Researcher: This site on a toxin from Acidobacteriota poses a chemical problem: its leucines, phenylalanines, alanines and glycines lie among charged residues, so a binder has to cover a greasy surface without burying charges unpaired.

The target sequence is: MAAFRFSRRAEADLLSIGDYTLRTWGKTQAARYLGELEVCCQTLSDNPALGRLCDEVRPGLRRLEHGKHVVFYRQERGGILVSRILHQGMLPELHSTEDQDDEP

The starting minibinder, 86 residues long, is: NVPYSNLPIFKLHIKMAISEVEKALKSGKPMSAKEYKDYIAELKSLRKEAKAAGADDDESMKKLIKKLDKLIKRLEKMLKEAEKKQ

Backbone model:
């Protein structure tokens, strides 16, 4: 099974999603959504070509929508690096704030 | 000995469990001894899992484990009091 890991900014994105969903939906629905995101990330790690190329943002970047969020990632040896997980209304921020935020 | 390849996701599960218990305690609703025991068991299971995975070396996980410890102790005291009143 291929693996996935999160950049530092994607970790912060994930924590923000968890806090918001917990406050808004309660634990049961928040846990379900987090599980769906986890499955989504695993699926992309196994099949990185499933997401659309976003070369206009960064060479090699891909995106896939899940629920109200878009998972941005790139392929790496043995899986994927998740670069960001952004709410659909926050997509304009991708162009201005994500350069050089990937972990080495 | 559970390998933990997705530490940020695990941290979220711990935060959500803590938040649920804190919310229940702040609500002022009386809790049964069973409810205390169920929460204590869940929090202890998460703490054990974190330590077994070696995640207690991570700084943010260390902070979460400290919160788990404090909340478990608080719940154990409240359970003891609830059992006295039966």
């Amino acid at each position: 099974m291929a693996a996935f890991r999160f950049s530092r900014r994607a970790e912060a994105d994930l924590l923000s999603i968890g806090d918001y969903t917990l406050r808004t939906w309660g634990k049961t629905q928040a846990a379900r959504y987090l599980g769906e995101l986890e499955v989504c990330c695993q699926t992309l790690s196994d099949n990185p070509a499933l997401g659309r190329l976003c070369d206009e943002v960064r060479p090699g970047l891909r995106r896939l929508e899940h629920g109200k969020h878009v998972v941005f990632y790139r392929q790496e040896r043995g899986g994927i690096l998740v670069s960001r997980i952004l709410h659909q209304g926050m997509l304009p921020e991708l162009h201005s704030t994500e350069d050089q935020d990937d972990e080495p | 000995n559970v390998p933990y390849s997705n530490l940020p996701i695990f941290k979220l599960h711990i935060k959500m469990a803590i938040s649920e218990v804190e919310k229940a305690l702040k609500s002022g609703k009386p809790m049964s001894a069973k409810e205390y025991k169920d929460y204590i068991a869940e929090l202890k299971s998460l703490r054990k899992e974190a330590k077994a995975a070696g995640a207690d070396d991570d700084e943010s996980m260390k902070k979460l484990i400290k919160k788990l410890d404090k909340l478990i102790k608080r719940l154990e005291k409240m359970l003891k009091e609830a059992e006295k009143k039966q």

Modeller: None of these binders has been made or assayed; their structures and binding effects are all predictions.

Researcher: The first trial is Leu71→Ala, in the binder's third helix. Does it bind more or less avidly than the start?

Modeller: About equally avidly, by prediction, so the start remains the current lead. Neither design has a reliable placement on the target, so there are no contacts to interpret.

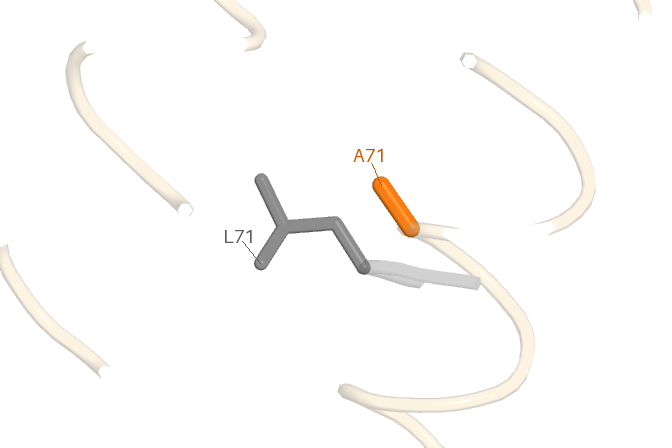
Leu71→Ala, with no target residue near enough to draw; close-ups show old side chains in gray, new ones in orange and target residues in blue. Throughout, dashed lines are the polar contacts of just the one model drawn; the discussion ignores those that don't recur across predictions.

Researcher: Does Ser19→Thr, in the binder's first helix, gain or lose affinity?

Modeller: It gains predicted affinity and becomes the current lead. The binder now takes a defined position, with Thr19 against the target's Leu22. Threonine keeps the hydroxyl and adds a methyl, which plausibly suits a leucine neighbor.

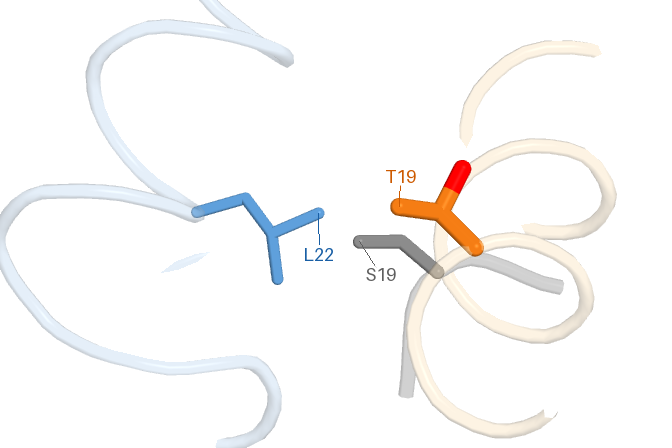
Ser19→Thr beside target Leu22.

Researcher: Give me a call on Pro8→Lys with Lys15→Met, both in that helix: keep, cut or indifferent?

Modeller: Cut; predicted binding worsens sharply. In the current lead, Pro8 rests on target Phe6 and Glu11, while Lys15 grazes target Leu15. The variant has no dependable placement, and neither change can be blamed alone.

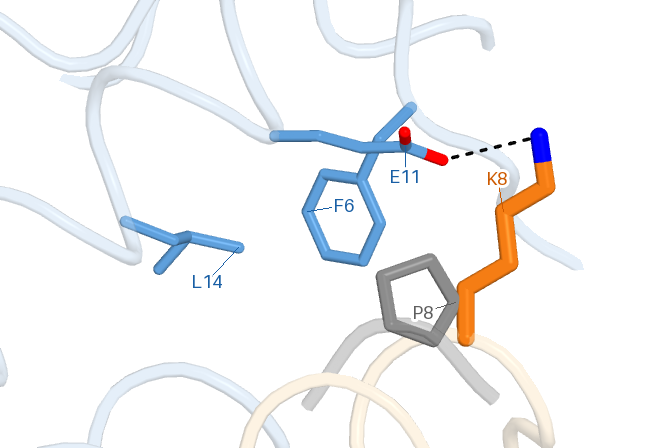
Pro8→Lys with target Phe6, Glu11 and Leu14.

Researcher: After Pro8→Tyr and His13→Val, also in the first helix, is binding more or less avid?

Modeller: Far less avid, the prediction suggests. Pro8's contacts and His13's packing against target Ala31 and Leu34 give way to an uncertain pose. A bulky tyrosine may fit poorly, or valine may weaken the helix. Both changes are dropped.

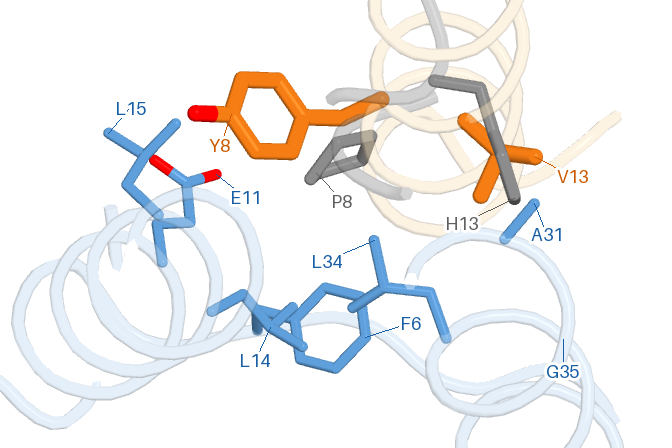
Pro8→Tyr and His13→Val with target Phe6, Glu11, Ala31 and Leu34.

Researcher: Does His13→Tyr alone bind more or less avidly than the current lead?

Modeller: Less avidly, as modelled, so histidine stays. The binder no longer settles clearly against target Ala31 and Leu34. Perhaps this version of the interface cannot accommodate the larger ring.

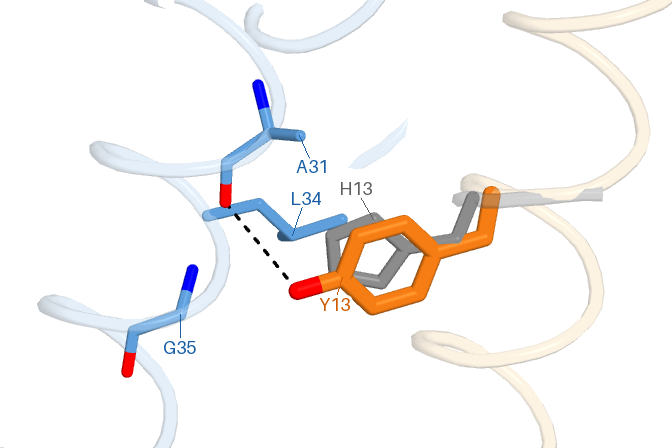
His13→Tyr with target Ala31, Leu34 and Gly35.

Researcher: Does Glu20→Gln, farther along the helix, gain or lose affinity?

Modeller: It loses predicted affinity and is discarded. Glu20 lies against target Lys27, whereas the glutamine variant cannot be placed with confidence. Removing a negative charge beside that lysine is a likely cost.

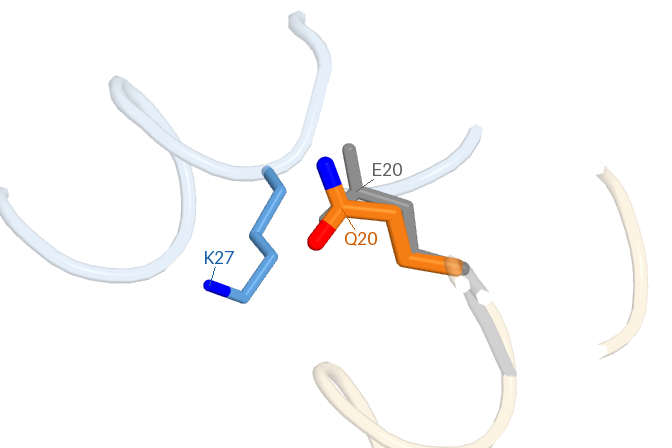
Glu20→Gln, overlaid on the earlier design's pose, beside target Lys27.

Researcher: What is the call on Leu12→Thr, in the same helix?

Modeller: Keep; computed binding improves. Leu12 contacts target Leu14, Leu15, Gly18 and Leu34. Threonine retains only Leu34, but binder Met16 now reaches target Gly18. A smaller side chain may let the helices sit closer, especially at a glycine, where the target's backbone is exposed.

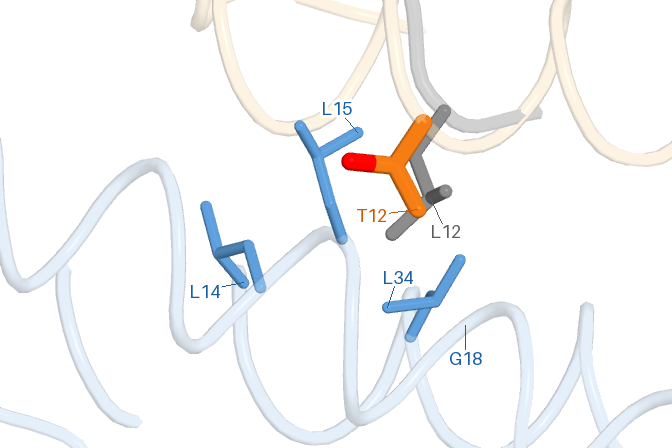
Leu12→Thr with target Leu14, Leu15, Gly18 and Leu34.

Researcher: After Ile9→Met, a turn earlier, does the binder hold more or less avidly?

Modeller: Less avidly, it seems from the prediction, so isoleucine stays. Methionine keeps Ile9's contacts with target Phe6, Leu14 and Glu38 and adds Leu34, so the contacts don't explain the loss. Its flexibility might make it costlier to hold in place.

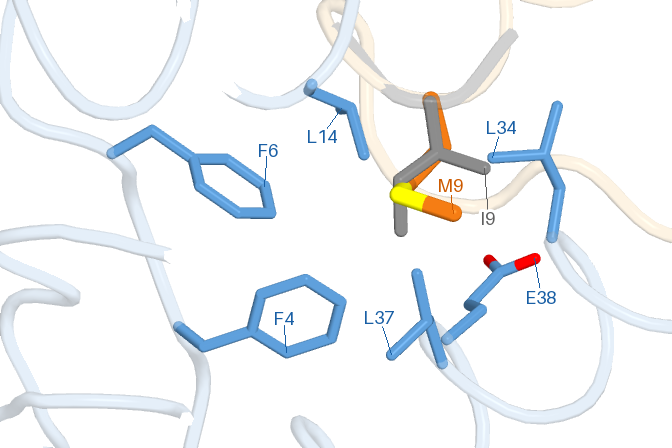
Ile9→Met with target Phe6, Leu14, Leu34 and Glu38.

Researcher: Is the variant with Lys11→Arg and Glu20→Asp, both in the first helix, more or less avid?

Modeller: More avid, by prediction, and both changes carry forward. Lys11 has no consistent partner, but Arg11 forms a salt bridge with target Glu11. Asp20 still touches target Lys27, though without the salt bridge that Glu20 makes by this stage, and binder Thr12 picks up target Leu15. The new ion pair may outweigh the lost one, but the changes aren't separated.

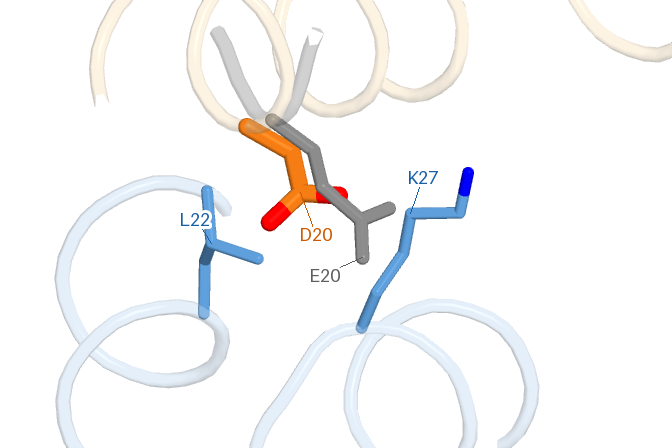
Glu20→Asp with target Leu22 and Lys27.

Researcher: Do Thr12→Val and Met16→Ala, in the middle of that helix, gain or lose affinity?

Modeller: They lose a great deal of predicted affinity and are dropped. Thr12 sits against target Leu15 and Leu34, and Met16 covers target Gly18, Ala30 and Ala31; the variant has no trustworthy pose. Alanine probably cannot fill the space over those small residues, though losing threonine's hydroxyl could matter too.

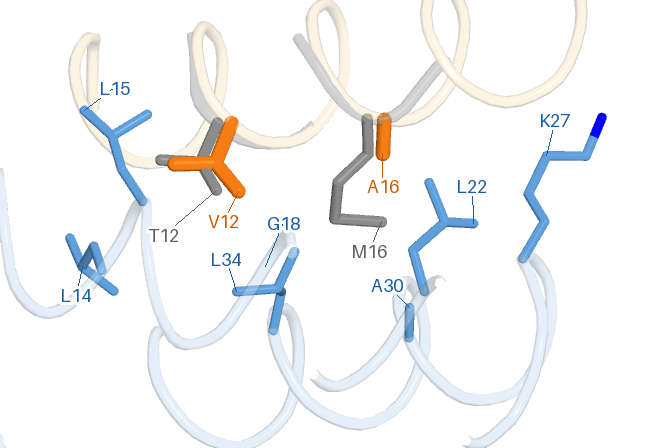
Thr12→Val and Met16→Ala with target Leu15, Gly18, Ala30 and Leu34.

Researcher: Next along the helix is Ala17→Thr: keep, cut or indifferent?

Modeller: Keep; binding is expected to improve. Alanine only brushes target Lys27, while threonine packs against it and forms a hydrogen bond, plausibly giving the charged amine a useful partner. Binder Ile9 also gains contact with target Phe4.

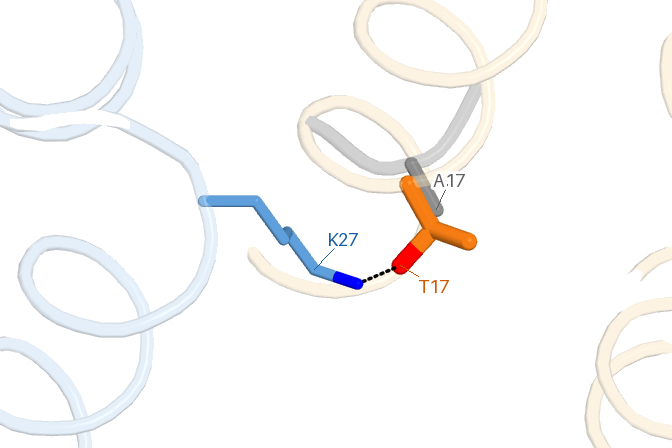
Ala17→Thr beside target Lys27.

Researcher: After His13→Gln, is the binder more or less avid?

Modeller: Less avid, the model suggests, so the current lead stands. His13 now only skims target Lys27, Ala31 and Leu34. Glutamine packs against Leu34, binder Asn6 gains a hydrogen bond to target Glu38, and Met16 reaches target Ala31. However, Ile9 loses target Leu34 and Thr17 loses its hydrogen bond to Lys27, which may outweigh those gains.

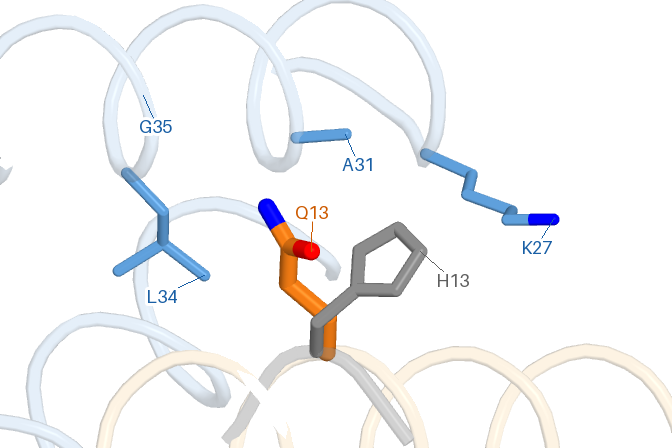
His13→Gln with target Lys27, Ala31, Leu34 and Gly35.

Researcher: Does Tyr4→Phe, in the binder's opening loop, combined with His13→Tyr bind more or less avidly?

Modeller: More avidly, as computed, and this becomes the current lead. Tyr4 has no lasting contact, whereas phenylalanine lies against target Leu34, Gly35 and Glu38. Tyr13 packs against Lys27, Ala31 and Leu34, although Ile9 loses its Leu34 contact. Since His13→Tyr alone is unfavorable in an earlier design, its effect may depend on the loop change or the intervening changes, or phenylalanine may supply the gain.

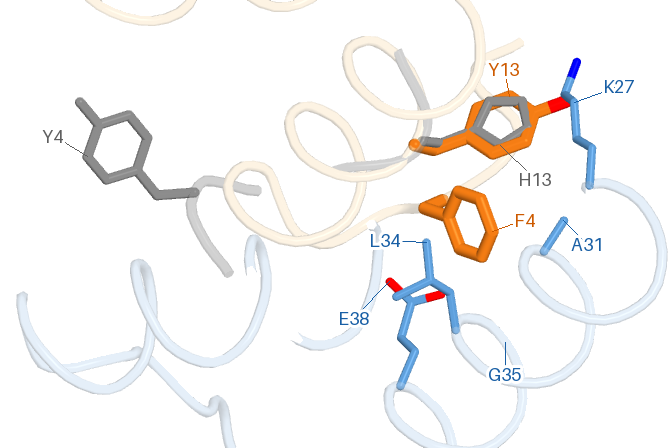
Tyr4→Phe and His13→Tyr, with the old binder overlaid on the new pose, beside target Lys27, Ala31, Leu34, Gly35 and Glu38.

Researcher: Back in the first helix, do Pro8→Ala and Lys15→Thr gain or lose affinity?

Modeller: Neither; predicted affinity is roughly conserved, and they aren't adopted. Alanine keeps proline's contacts with target Phe6 and Glu11, suggesting that another compact residue can serve here. Thr15 meets target Leu15 more fully than lysine does, and binder Asn6 hydrogen-bonds to the backbone of target Phe4, without a net benefit.

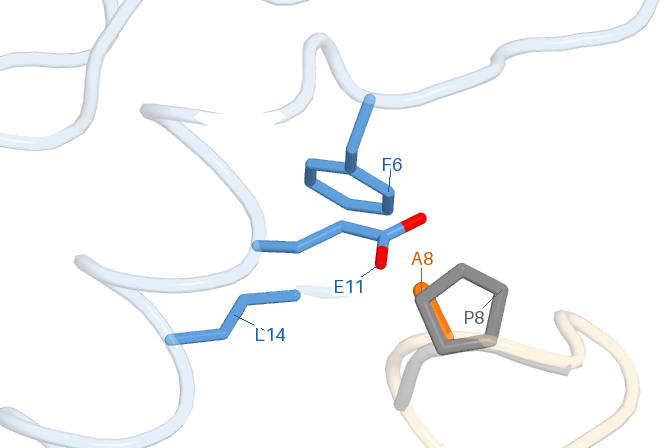
Pro8→Ala with target Phe6, Glu11 and Leu14.

Researcher: What is the call on the binder's Met16→Val?

Modeller: Indifferent; modelled binding is about flat, so methionine stays. Valine keeps target Gly18 and Leu22 but gives up Lys27, Ala30 and Leu34. Other contacts may compensate: binder Thr12 meets target Leu14, Lys15 meets target Leu15, and Asn6 hydrogen-bonds to the target's Phe4 backbone.

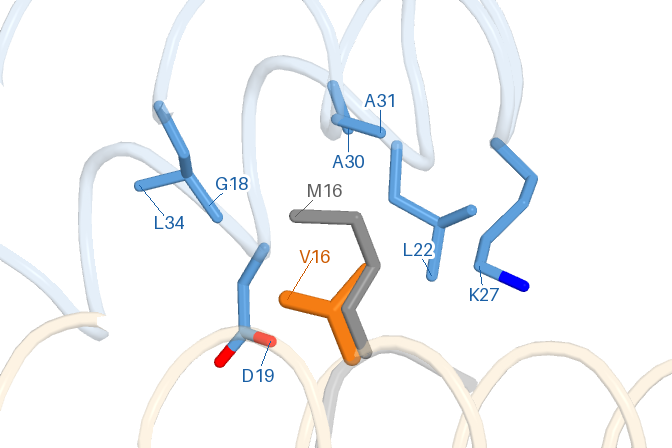
Met16→Val with target Gly18, Leu22, Lys27, Ala30 and Leu34.

Researcher: After Ser5→Asp, in the opening loop, is binding more or less avid?

Modeller: Apparently neither; predicted binding looks unchanged, and serine stays. Ser5 hydrogen-bonds to target Glu38 through both backbone and side chain. Aspartate keeps only the backbone bond, which suggests the hydroxyl is dispensable.

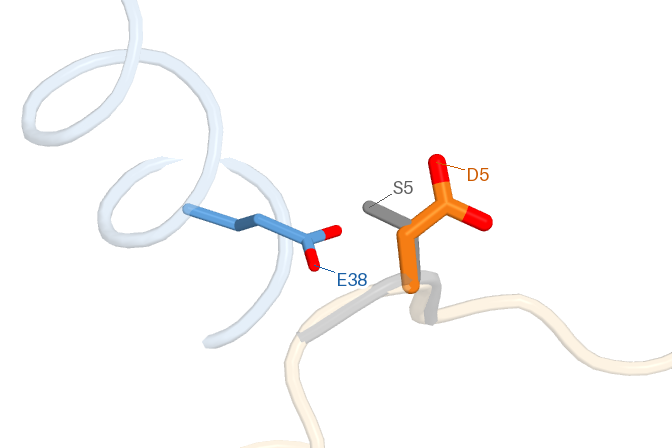
Ser5→Asp beside target Glu38.

Researcher: Which design is best overall?

Modeller: The one carrying Tyr4→Phe, Lys11→Arg, Leu12→Thr, His13→Tyr, Ala17→Thr, Ser19→Thr and Glu20→Asp. It is predicted to bind far better than the start, with a confidently modelled interface.

Its sequence is: NVPFSNLPIFRTYIKMTITDVEKALKSGKPMSAKEYKDYIAELKSLRKEAKAAGADDDESMKKLIKKLDKLIKRLEKMLKEAEKKQ

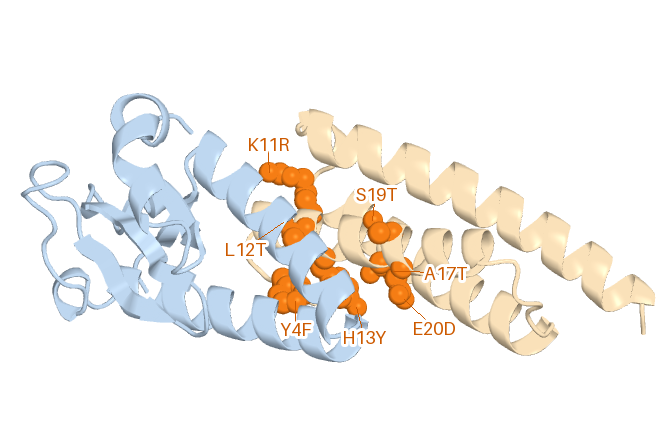
The final complex, with the target in pale blue, the binder in pale orange and side chains that differ from the start as orange spheres.

Researcher: What does this target want from a binder?

Modeller: The predictions favor a helix and its preceding loop covering the nonpolar patch. That means binder aromatics Phe4 and Tyr13 together around target Leu34, a compact residue at position 8, and Ile9 against the target's phenylalanines and Leu14. Threonine is preferred to leucine at 12 and to serine at 19, while either methionine or valine at 16 covers target Gly18.

They also favor polar partners for the target's charges: Arg11 for Glu11, the loop backbone for Glu38, and Thr17 and an acidic residue at 20 beside Lys27, which also forms a salt bridge with Glu42 from the binder's second helix.

They disfavor methionine at 9 and glutamine at 13 or 20. The largest predicted losses come with lysine or tyrosine at 8 and alanine at 16, though each accompanies another change that may share the blame.